Engineer: The starting design is an antibody Fv against the C-terminal KH-like domain of the bacterial GTPase Der.

The target is: MDTSPLNDLVERSVRKNPMARFQNRSMSISYATQTGIKPPTFIFFVPHAKGVHFSYERYLMNAIRSEFGFDKVPIKLIFRKKR

The starting design is: VH: QVQLKESGPGLVQPSQTLSLTCTVSGFSDTDDYVNWVRQATGRGLEWMGGVADNGRTDYNSALKSRLTITRDTSKSQVFLKMHSLQSEDTATYYCARLRPLPDSPRSVMDAWGQGTTVTVSS VL: DIQMTQSPASLSASLGETVTIECRASEDIYSALAWYQQKPGKSPQLLIYNAKTLETGVPSRFSGSGSGTQYSLKINSLQSEDVASYFCQHYYGLPYTFGGGTKLELK

The predicted pose of the binder on its target:
């Protein structure tokens, strides 16, 4: 899918529920993109991949399912350090 | 209803490895993260770590070097293994479910096991 | 790590009184705060989450308040079954941490 709707959703989701700090460092998502379709796979670029907790990953997964209609299909989220 | 029950040895010797089992029931497909929390006199409640149904783990950094949490979803069991026990590890050990809150990145420990007391002999 | 400071450590009150227990976080936790009740010899039980929302089955004499770094648990019309230790806990991020507890006793 196009990158703009995904990044709009991520921006709204983080504004609604800000990410917790990790080791006294701010956390944000600078960019997200879809990299696969079987299954749908999304990569998120963050300052610290280990700073994204299970509950935040689940929150983003549910937001993507709700917005783009991936209910009842496996989807995969990958968090990588910002380049 | 969601139920959790801890089991394991009540008495262990110093330097030994603790092995505990949490048996869970009543979980739905969306109830997929189990924590371990311990409670010792004078130290209060301490979150140790947890595991999701897909095997993802999170650990308290204070314990990470000697703690392993695993899950066997086919048997509805979660395991705790902690090496190099010392007297300070004497505590009651609980497992607890995280319930996700709707439309939120937050989860709460809404169901706790009865706890199992582990004494590390001195 | 976010530190949770709870006061008082112990408290004695009479039946029918109103008591308040305080909890302070070392940084903003955005109301990601739970209160637990632990009766003697039992495991903790969730009372309140999101600072103010009562868990199902919890009597309405319990209430929570606060935001930011400062939160309170209030028990109106204290009853004998309220004798317990009470703990606050944040779940804004990991690690989850608990307050030191408040032991509530009857006079």
């Amino acid at each position: 899918m196009d990158t703009s709707p995904l990044n709009d959703l991520v921006e709204r989701s983080v504004r609604k529920n800000p990410m917790a700090r990790f080791q006294n460092r701010s956390m944000s998502i600078s960019y997200a993109t879809q990299t696969g379709i079987k299954p749908p796979t999304f990569i998120f670029f963050v300052p610290h991949a280990k700073g994204v907790h299970f509950s935040y990953e689940r929150y983003l997964m549910n937001a993507i399912r709700s917005e783009f209609g991936f209910d009842k299909v496996p989807i995969k989220l990958i968090f990588r350090k910002k380049r | 209803q969601v139920q959790l029950k801890e089991s394991g040895p009540g008495l262990v010797q110093p330097s030994q490895t603790l092995s505990l089992t949490c048996t869970v029931s009543g979980f739905s497909d969306t109830d997929d993260y189990v924590n371990w929390v311990r409670q010792a006199t004078g130290r209060g409640l301490e979150w140790m770590g947890g595991v999701a149904d897909n095997g993802r783990t999170d650990y308290n950094s204070a314990l990470k070097s000697r703690l392993t949490i695993t899950r066997d979803t086919s048997k509805s069991q979660v395991f705790l293994k902690m090496h190099s026990l010392q007297s300070e590890d004497t505590a009651t050990y609980y497992c607890a479910r995280l319930r996700p809150l709707p439309d939120s990145p937050r989860s709460v420990m809404d169901a706790w096991g009865q706890g199992t007391t582990v004494t590390v002999s001195s | 790590d976010i530190q949770m400071t709870q006061s008082p450590a112990s408290l004695s009150a009479s039946l029918g009184e109103t008591v308040t227990i305080e909890c302070r976080a070392s940084e903003d936790i955005y109301s990601a705060l739970a209160w637990y009740q632990q009766k003697p010899g039992k495991s903790p039980q969730l009372l309140i989450y999101n600072a103010k929302t009562l868990e199902t089955g919890v009597p309405s004499r319990f209430s929570g308040s606060g935001s930011g770094t400062q939160y309170s648990l209030k028990i109106n019309s204290l009853q004998s079954e309220d004798v317990a230790s009470y703990f606050c806990q944040h779940y804004y991020g990991l690690p989850y941490t608990f307050g030191g507890g408040t032991k509530l006793e009857l006079k």

Numbering is sequential along each chain. How does the antibody sit?

Analyst: All structures here are computed, and each swap's effect is inferred from how a predicted interface scores, with nothing measured. In CDR-H3, heavy-chain P105 nestles against target N17, Y56 and Y59 and makes a backbone hydrogen bond to target S55, while heavy-chain P100 rests on target R58. Heavy-chain Y33 and A52 meet F54 on the same target helix. Heavy-chain R56 lies against target H53, hydrogen bonds to the backbone of target V52 and forms a salt bridge with target E57. Light-chain L94 also touches target H53, and light-chain Y92 reaches the target loop at M19 and A20.

Engineer: What does D to E at heavy-chain position 32 do?

Analyst: The mutant scores about level with the start, which remains the working design. This CDR-H1 aspartate only grazes target F54, and the longer glutamate only grazes target R58, so neither seems to contribute much.

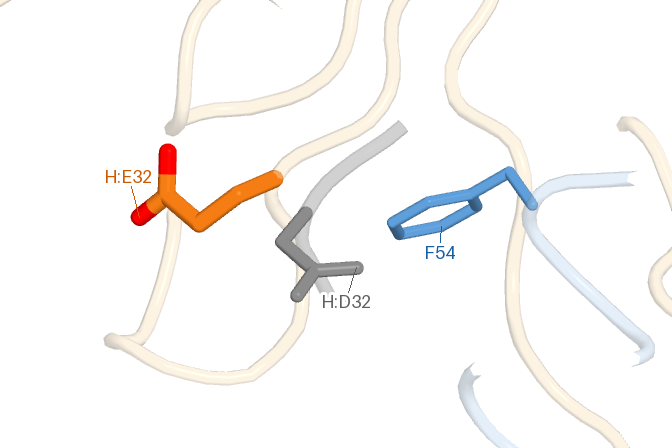
D to E at heavy-chain position 32 near target F54, with the old side chain gray, the new one orange and the target blue. Dashes in these pictures mark polar contacts in a single prediction; the text goes by what most predictions agree on, which may be fewer bonds.

Engineer: And P to D at heavy-chain position 100, together with P to Y at position 105?

Analyst: The pair is predicted to bind far worse and is dropped. The prolines lie against the target helix, and without them the antibody cannot be placed reliably. Losing their rigid rings may unsettle CDR-H3, but this mutant cannot separate the swaps.

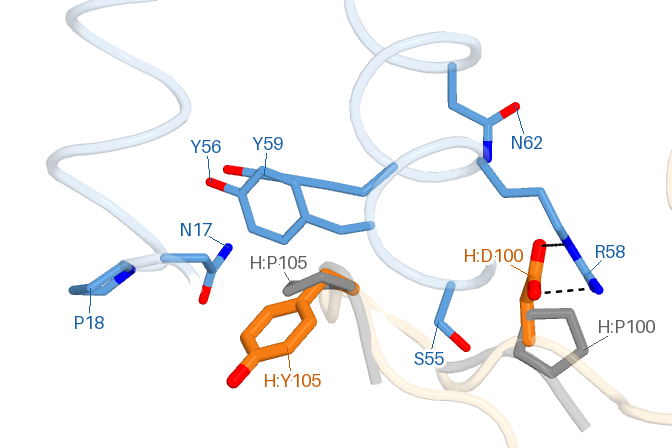
Heavy-chain P to D at position 100 and P to Y at position 105, with target residues including N17, Y56, R58 and Y59.

Engineer: How about Y to F at light-chain position 92?

Analyst: The modelled interface improves, and this becomes the working design. Without its hydroxyl, this CDR-L3 ring loses the hydrogen bond to the target M19 backbone, but it keeps target A20 and adds P18. Heavy-chain A52 meanwhile loses touch with target F54. A plain hydrophobic ring probably suits the nonpolar proline and alanine of that target loop.

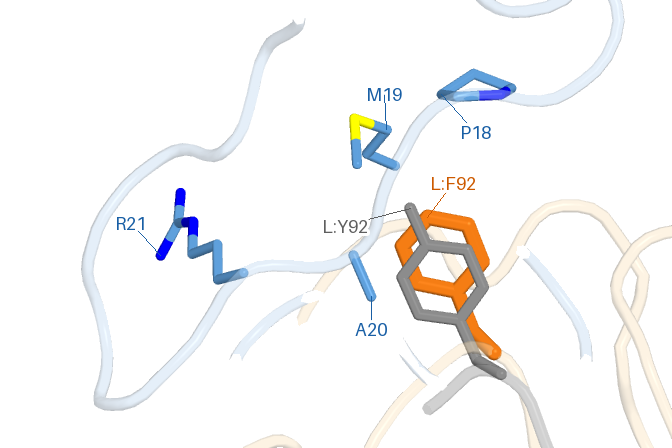
Y to F at light-chain position 92, beside target P18, M19, A20 and R21.

Engineer: And Y to F at light-chain position 96?

Analyst: Predicted binding is essentially unchanged, so the tyrosine stays. It just brushes target H53 from CDR-L3, and phenylalanine finds no lasting partner. A salt bridge from light-chain E27 to target R21 also disappears, without evident cost.

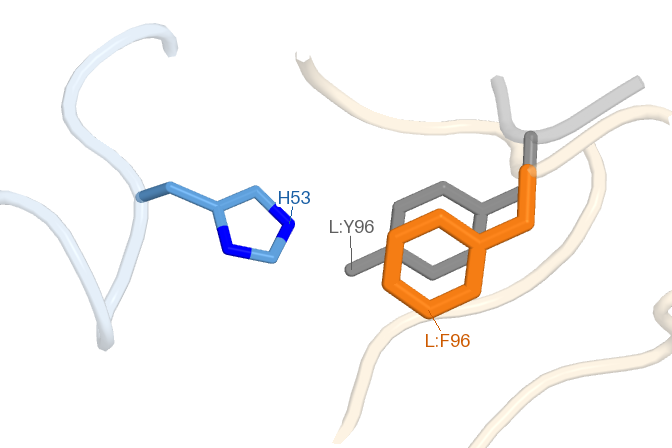
Y to F at light-chain position 96, near target H53.

Engineer: What about P to L at heavy-chain position 105?

Analyst: It scores far below the working design and is discarded. Proline fits among target N17, Y56 and Y59, whereas the leucine mutant has no dependable placement from which to read contacts. Being hydrophobic is apparently not enough here.

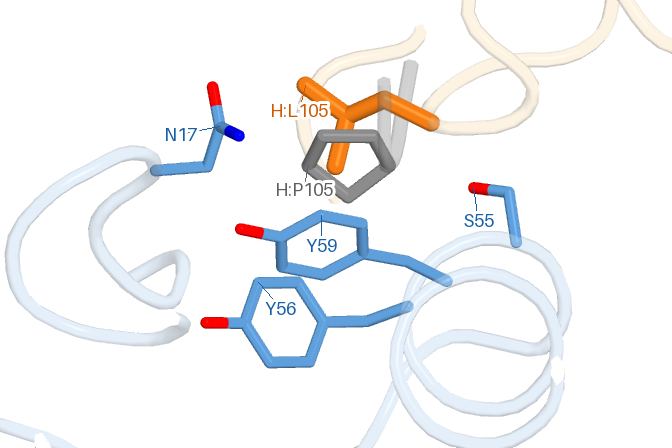
P to L at heavy-chain position 105, with target N17, S55, Y56 and Y59.

Engineer: What happens with S to D at heavy-chain position 107?

Analyst: That swap is predicted to strengthen binding and is carried forward. The CDR-H3 serine skims target F54 and S55, while aspartate forms a salt bridge with target R58. Hydrogen bonds also appear from the heavy-chain S104 backbone to target R58 and from heavy-chain R106 to target N17. Pairing the helix's positive charge is the likely benefit.

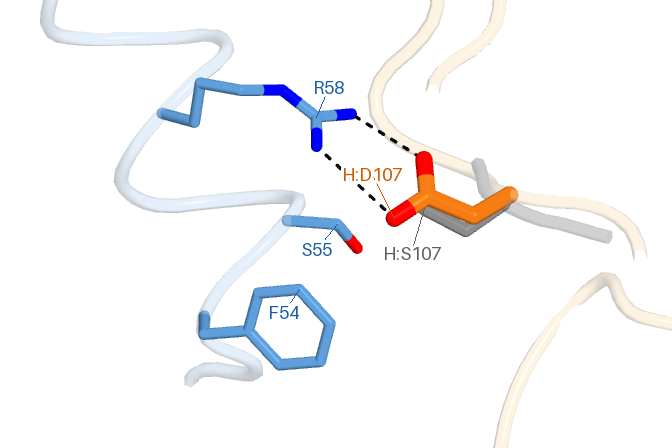
S to D at heavy-chain position 107, beside target F54, S55 and R58.

Engineer: And P to I at heavy-chain position 105?

Analyst: The modelled interface deteriorates sharply, so proline stays. Isoleucine still touches target N17, Y56 and Y59, but its backbone no longer bonds to target S55, and heavy-chain S104 loses its bond to target R58. New hydrogen bonds, from heavy-chain D107 to target S55 and light-chain Y96 to target H53, do not compensate. Proline's constrained backbone may hold the loop in the shape this site needs.

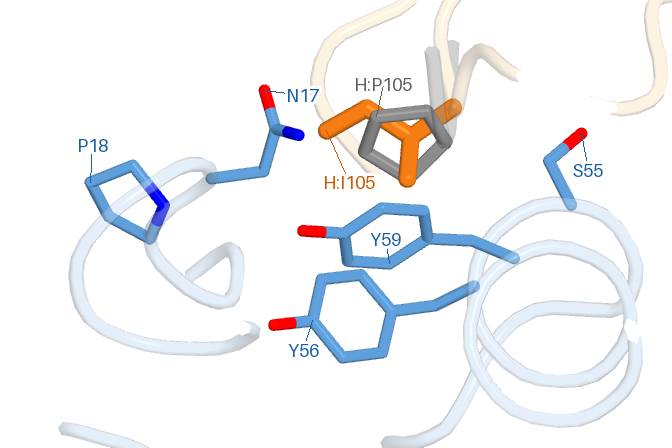
P to I at heavy-chain position 105, with target N17, P18, S55, Y56 and Y59.

Engineer: How does F to Y at light-chain position 92 fare?

Analyst: The reversal is predicted to bind worse, and phenylalanine is retained. Tyrosine keeps target A20 and recovers the hydrogen bond to the target M19 backbone, but gives up P18. Again, nonpolar contact seems worth more here than that bond.

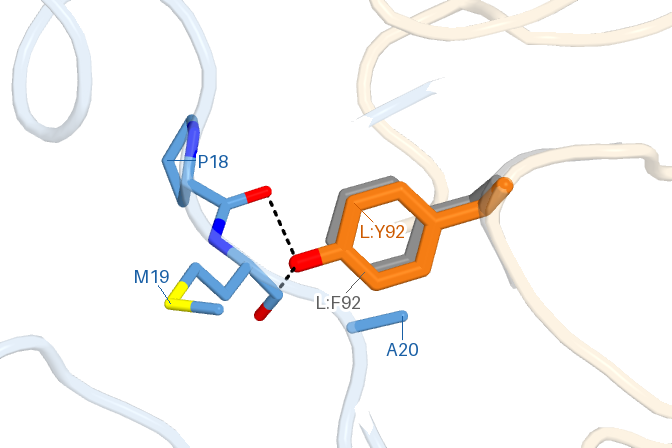
F to Y at light-chain position 92, beside target P18, M19 and A20.

Engineer: What about A to I at heavy-chain position 52?

Analyst: This mutant scores above the working design and replaces it. The CDR-H2 alanine has no persistent contact by now, and isoleucine reaches target F54, plausibly covering the aromatic ring with its extra hydrophobic bulk. Heavy-chain D58 gains a hydrogen bond to target H53, while heavy-chain S104 and R106 lose theirs to target R58 and N17.

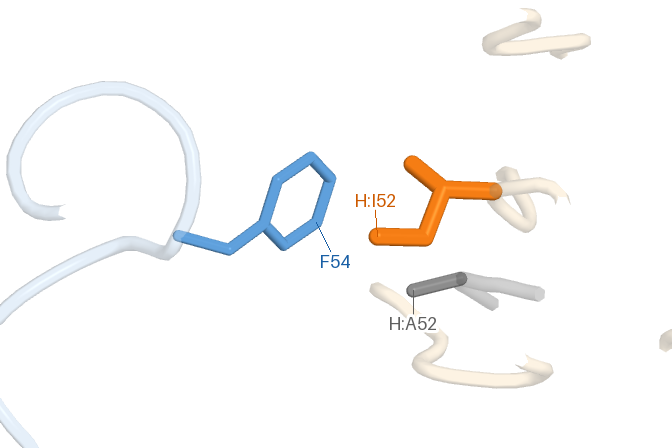
A to I at heavy-chain position 52, beside target F54.

Engineer: And I to V at heavy-chain position 52, with P to A at position 105?

Analyst: Together they are predicted to weaken binding, and neither is kept. Valine still meets target F54, though heavy-chain Y33 no longer does. Alanine retains target Y56 and Y59 but loses N17 and the backbone bond to S55, which instead bonds to heavy-chain D107. The missing proline is a reasonable suspect, but neither swap is isolated.

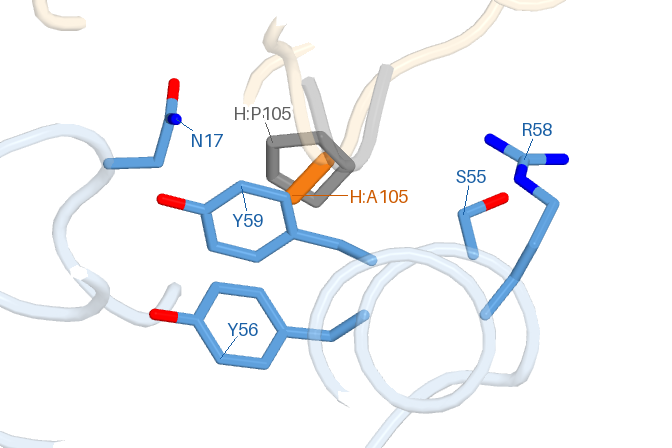
P to A at heavy-chain position 105, with target N17, S55, Y56, R58 and Y59.

Engineer: What does S to N at light-chain position 31 do?

Analyst: The modelled interface holds about steady, and serine stays. Neither side chain engages the target consistently from this CDR-L1 position.

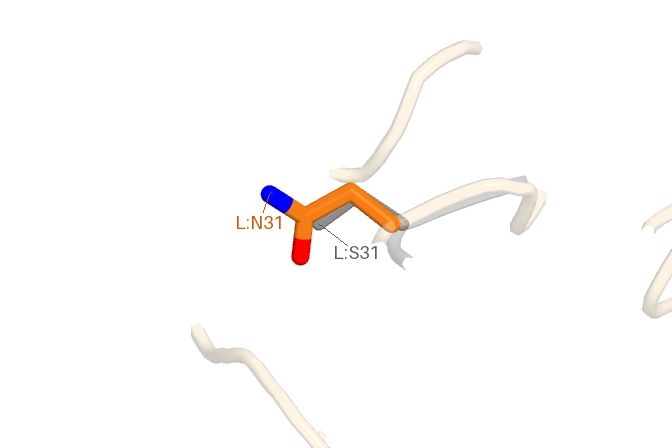
S to N at light-chain position 31, with no target residue close enough to draw.

Engineer: And G to Y at light-chain position 93?

Analyst: It is predicted to bind much worse and is set aside. Glycine hardly reaches target A20 and tyrosine lies against it, so the contacts do not explain the loss. CDR-L3 may need glycine's small size or backbone freedom.

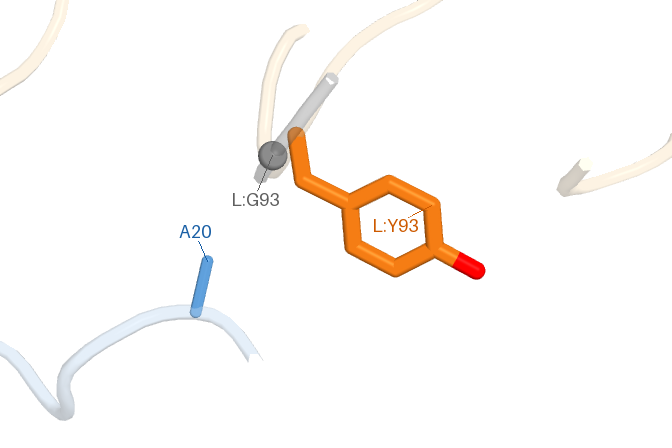
G to Y at light-chain position 93, beside target A20.

Engineer: How about P to I at heavy-chain position 100?

Analyst: That scores below the working design, which keeps its proline. Both residues rest on target R58, and heavy-chain R106 even regains its hydrogen bond to target N17. The contacts offer no explanation, though proline may help stiffen CDR-H3.

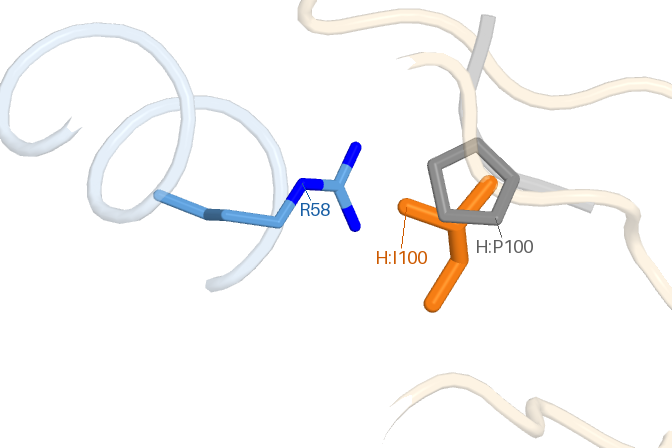
P to I at heavy-chain position 100, beside target R58.

Engineer: What happens with R to Y at heavy-chain position 106?

Analyst: The mutant is predicted to bind better and becomes the working design. Arginine makes only glancing contact with target P18 and R58, whereas the tyrosine's backbone hydrogen bonds to R58. Light-chain F92 also extends its contact to target M19. Removing a positive charge near target R58 may let CDR-H3 settle more comfortably.

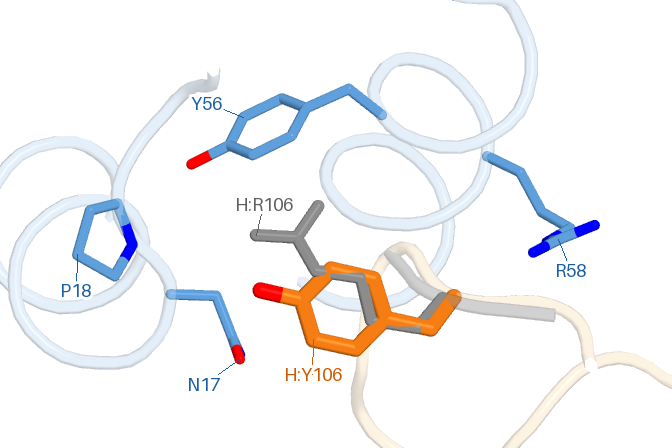
R to Y at heavy-chain position 106, with target N17, P18, Y56 and R58.

Engineer: And D to N at heavy-chain position 32, with A to V at light-chain position 32?

Analyst: The modelled interface improves, and both swaps are kept. Neither position, in CDR-H1 or CDR-L1, has a stable target contact before or after. However, heavy-chain Y106 now leans on target N17 and hydrogen bonds to the target P18 backbone, while heavy-chain S104 takes over its backbone bond to target R58. The effect looks indirect, perhaps through the seating of CDR-H3, and cannot be credited to either swap alone.

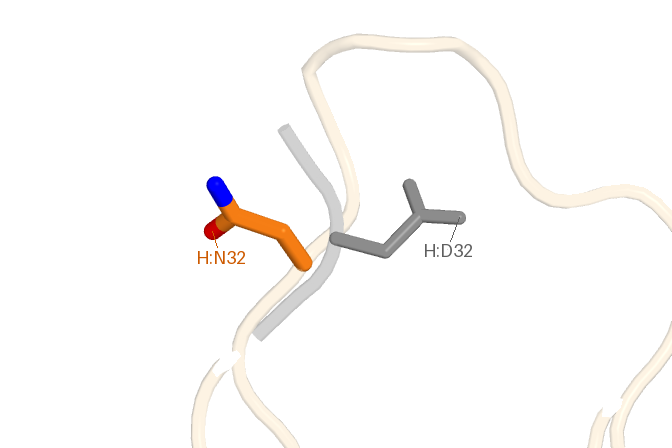
D to N at heavy-chain position 32, with no target residue close enough to draw.

Engineer: What about I to R at heavy-chain position 52?

Analyst: It is predicted to weaken binding, so isoleucine remains. Both side chains reach target F54, but a flexible, charged one is probably a poorer partner for that nonpolar ring.

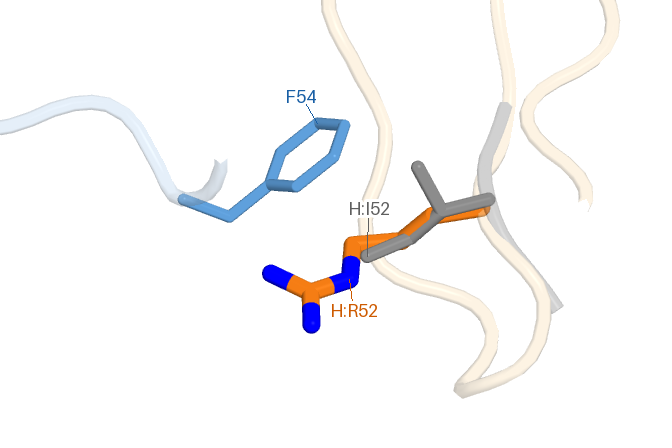
I to R at heavy-chain position 52, beside target F54.

Engineer: And P to E at heavy-chain position 105?

Analyst: This mutant scores far below the working design and is not kept. Proline's fit against target N17, S55, Y56 and Y59 gives way to a complex too uncertain to interpret. Burying a charge could be costly, but leucine and isoleucine also fare badly, suggesting that losing proline's shape is the shared problem.

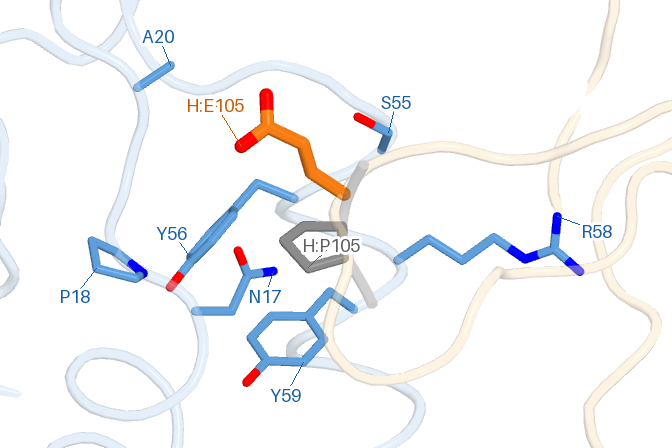
P to E at heavy-chain position 105, with target residues including N17, S55, Y56 and Y59.

Engineer: Which design comes out best overall?

Analyst: The one with heavy-chain N32, I52, Y106 and D107 and light-chain V32 and F92. It scores far above the start, and its interface is predicted with confidence.

Its sequence is: VH: QVQLKESGPGLVQPSQTLSLTCTVSGFSDTDNYVNWVRQATGRGLEWMGGVIDNGRTDYNSALKSRLTITRDTSKSQVFLKMHSLQSEDTATYYCARLRPLPDSPYDVMDAWGQGTTVTVSS VL: DIQMTQSPASLSASLGETVTIECRASEDIYSVLAWYQQKPGKSPQLLIYNAKTLETGVPSRFSGSGSGTQYSLKINSLQSEDVASYFCQHYFGLPYTFGGGTKLELK

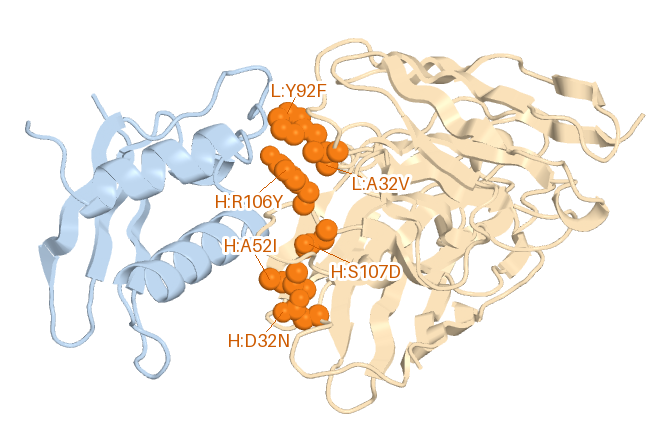
The whole final complex, with the target pale blue, the binder pale orange and side chains that differ from the start as orange spheres.

Engineer: So what does this target want from a binder?

Analyst: The predictions favor a CDR-H3 that spans the target's F54 to Y59 helix and its N17 loop. That means proline at heavy-chain position 105 against target N17, Y56 and Y59, with heavy-chain P100 and an acidic D107 meeting target R58, and heavy-chain Y106 beside target N17 and P18.

On either side, they favor hydrophobic partners: heavy-chain I52 alongside Y33 for target F54, and light-chain F92 for target P18, M19 and A20. Polar links from heavy-chain D58 to target H53 and light-chain E27 to target R21 round out the modelled interface, and heavy-chain N32 with light-chain V32 appears to help indirectly.

They argue against replacing either proline, especially heavy-chain P105, and against arginine at heavy-chain positions 52 and 106 or tyrosine at light-chain positions 92 and 93.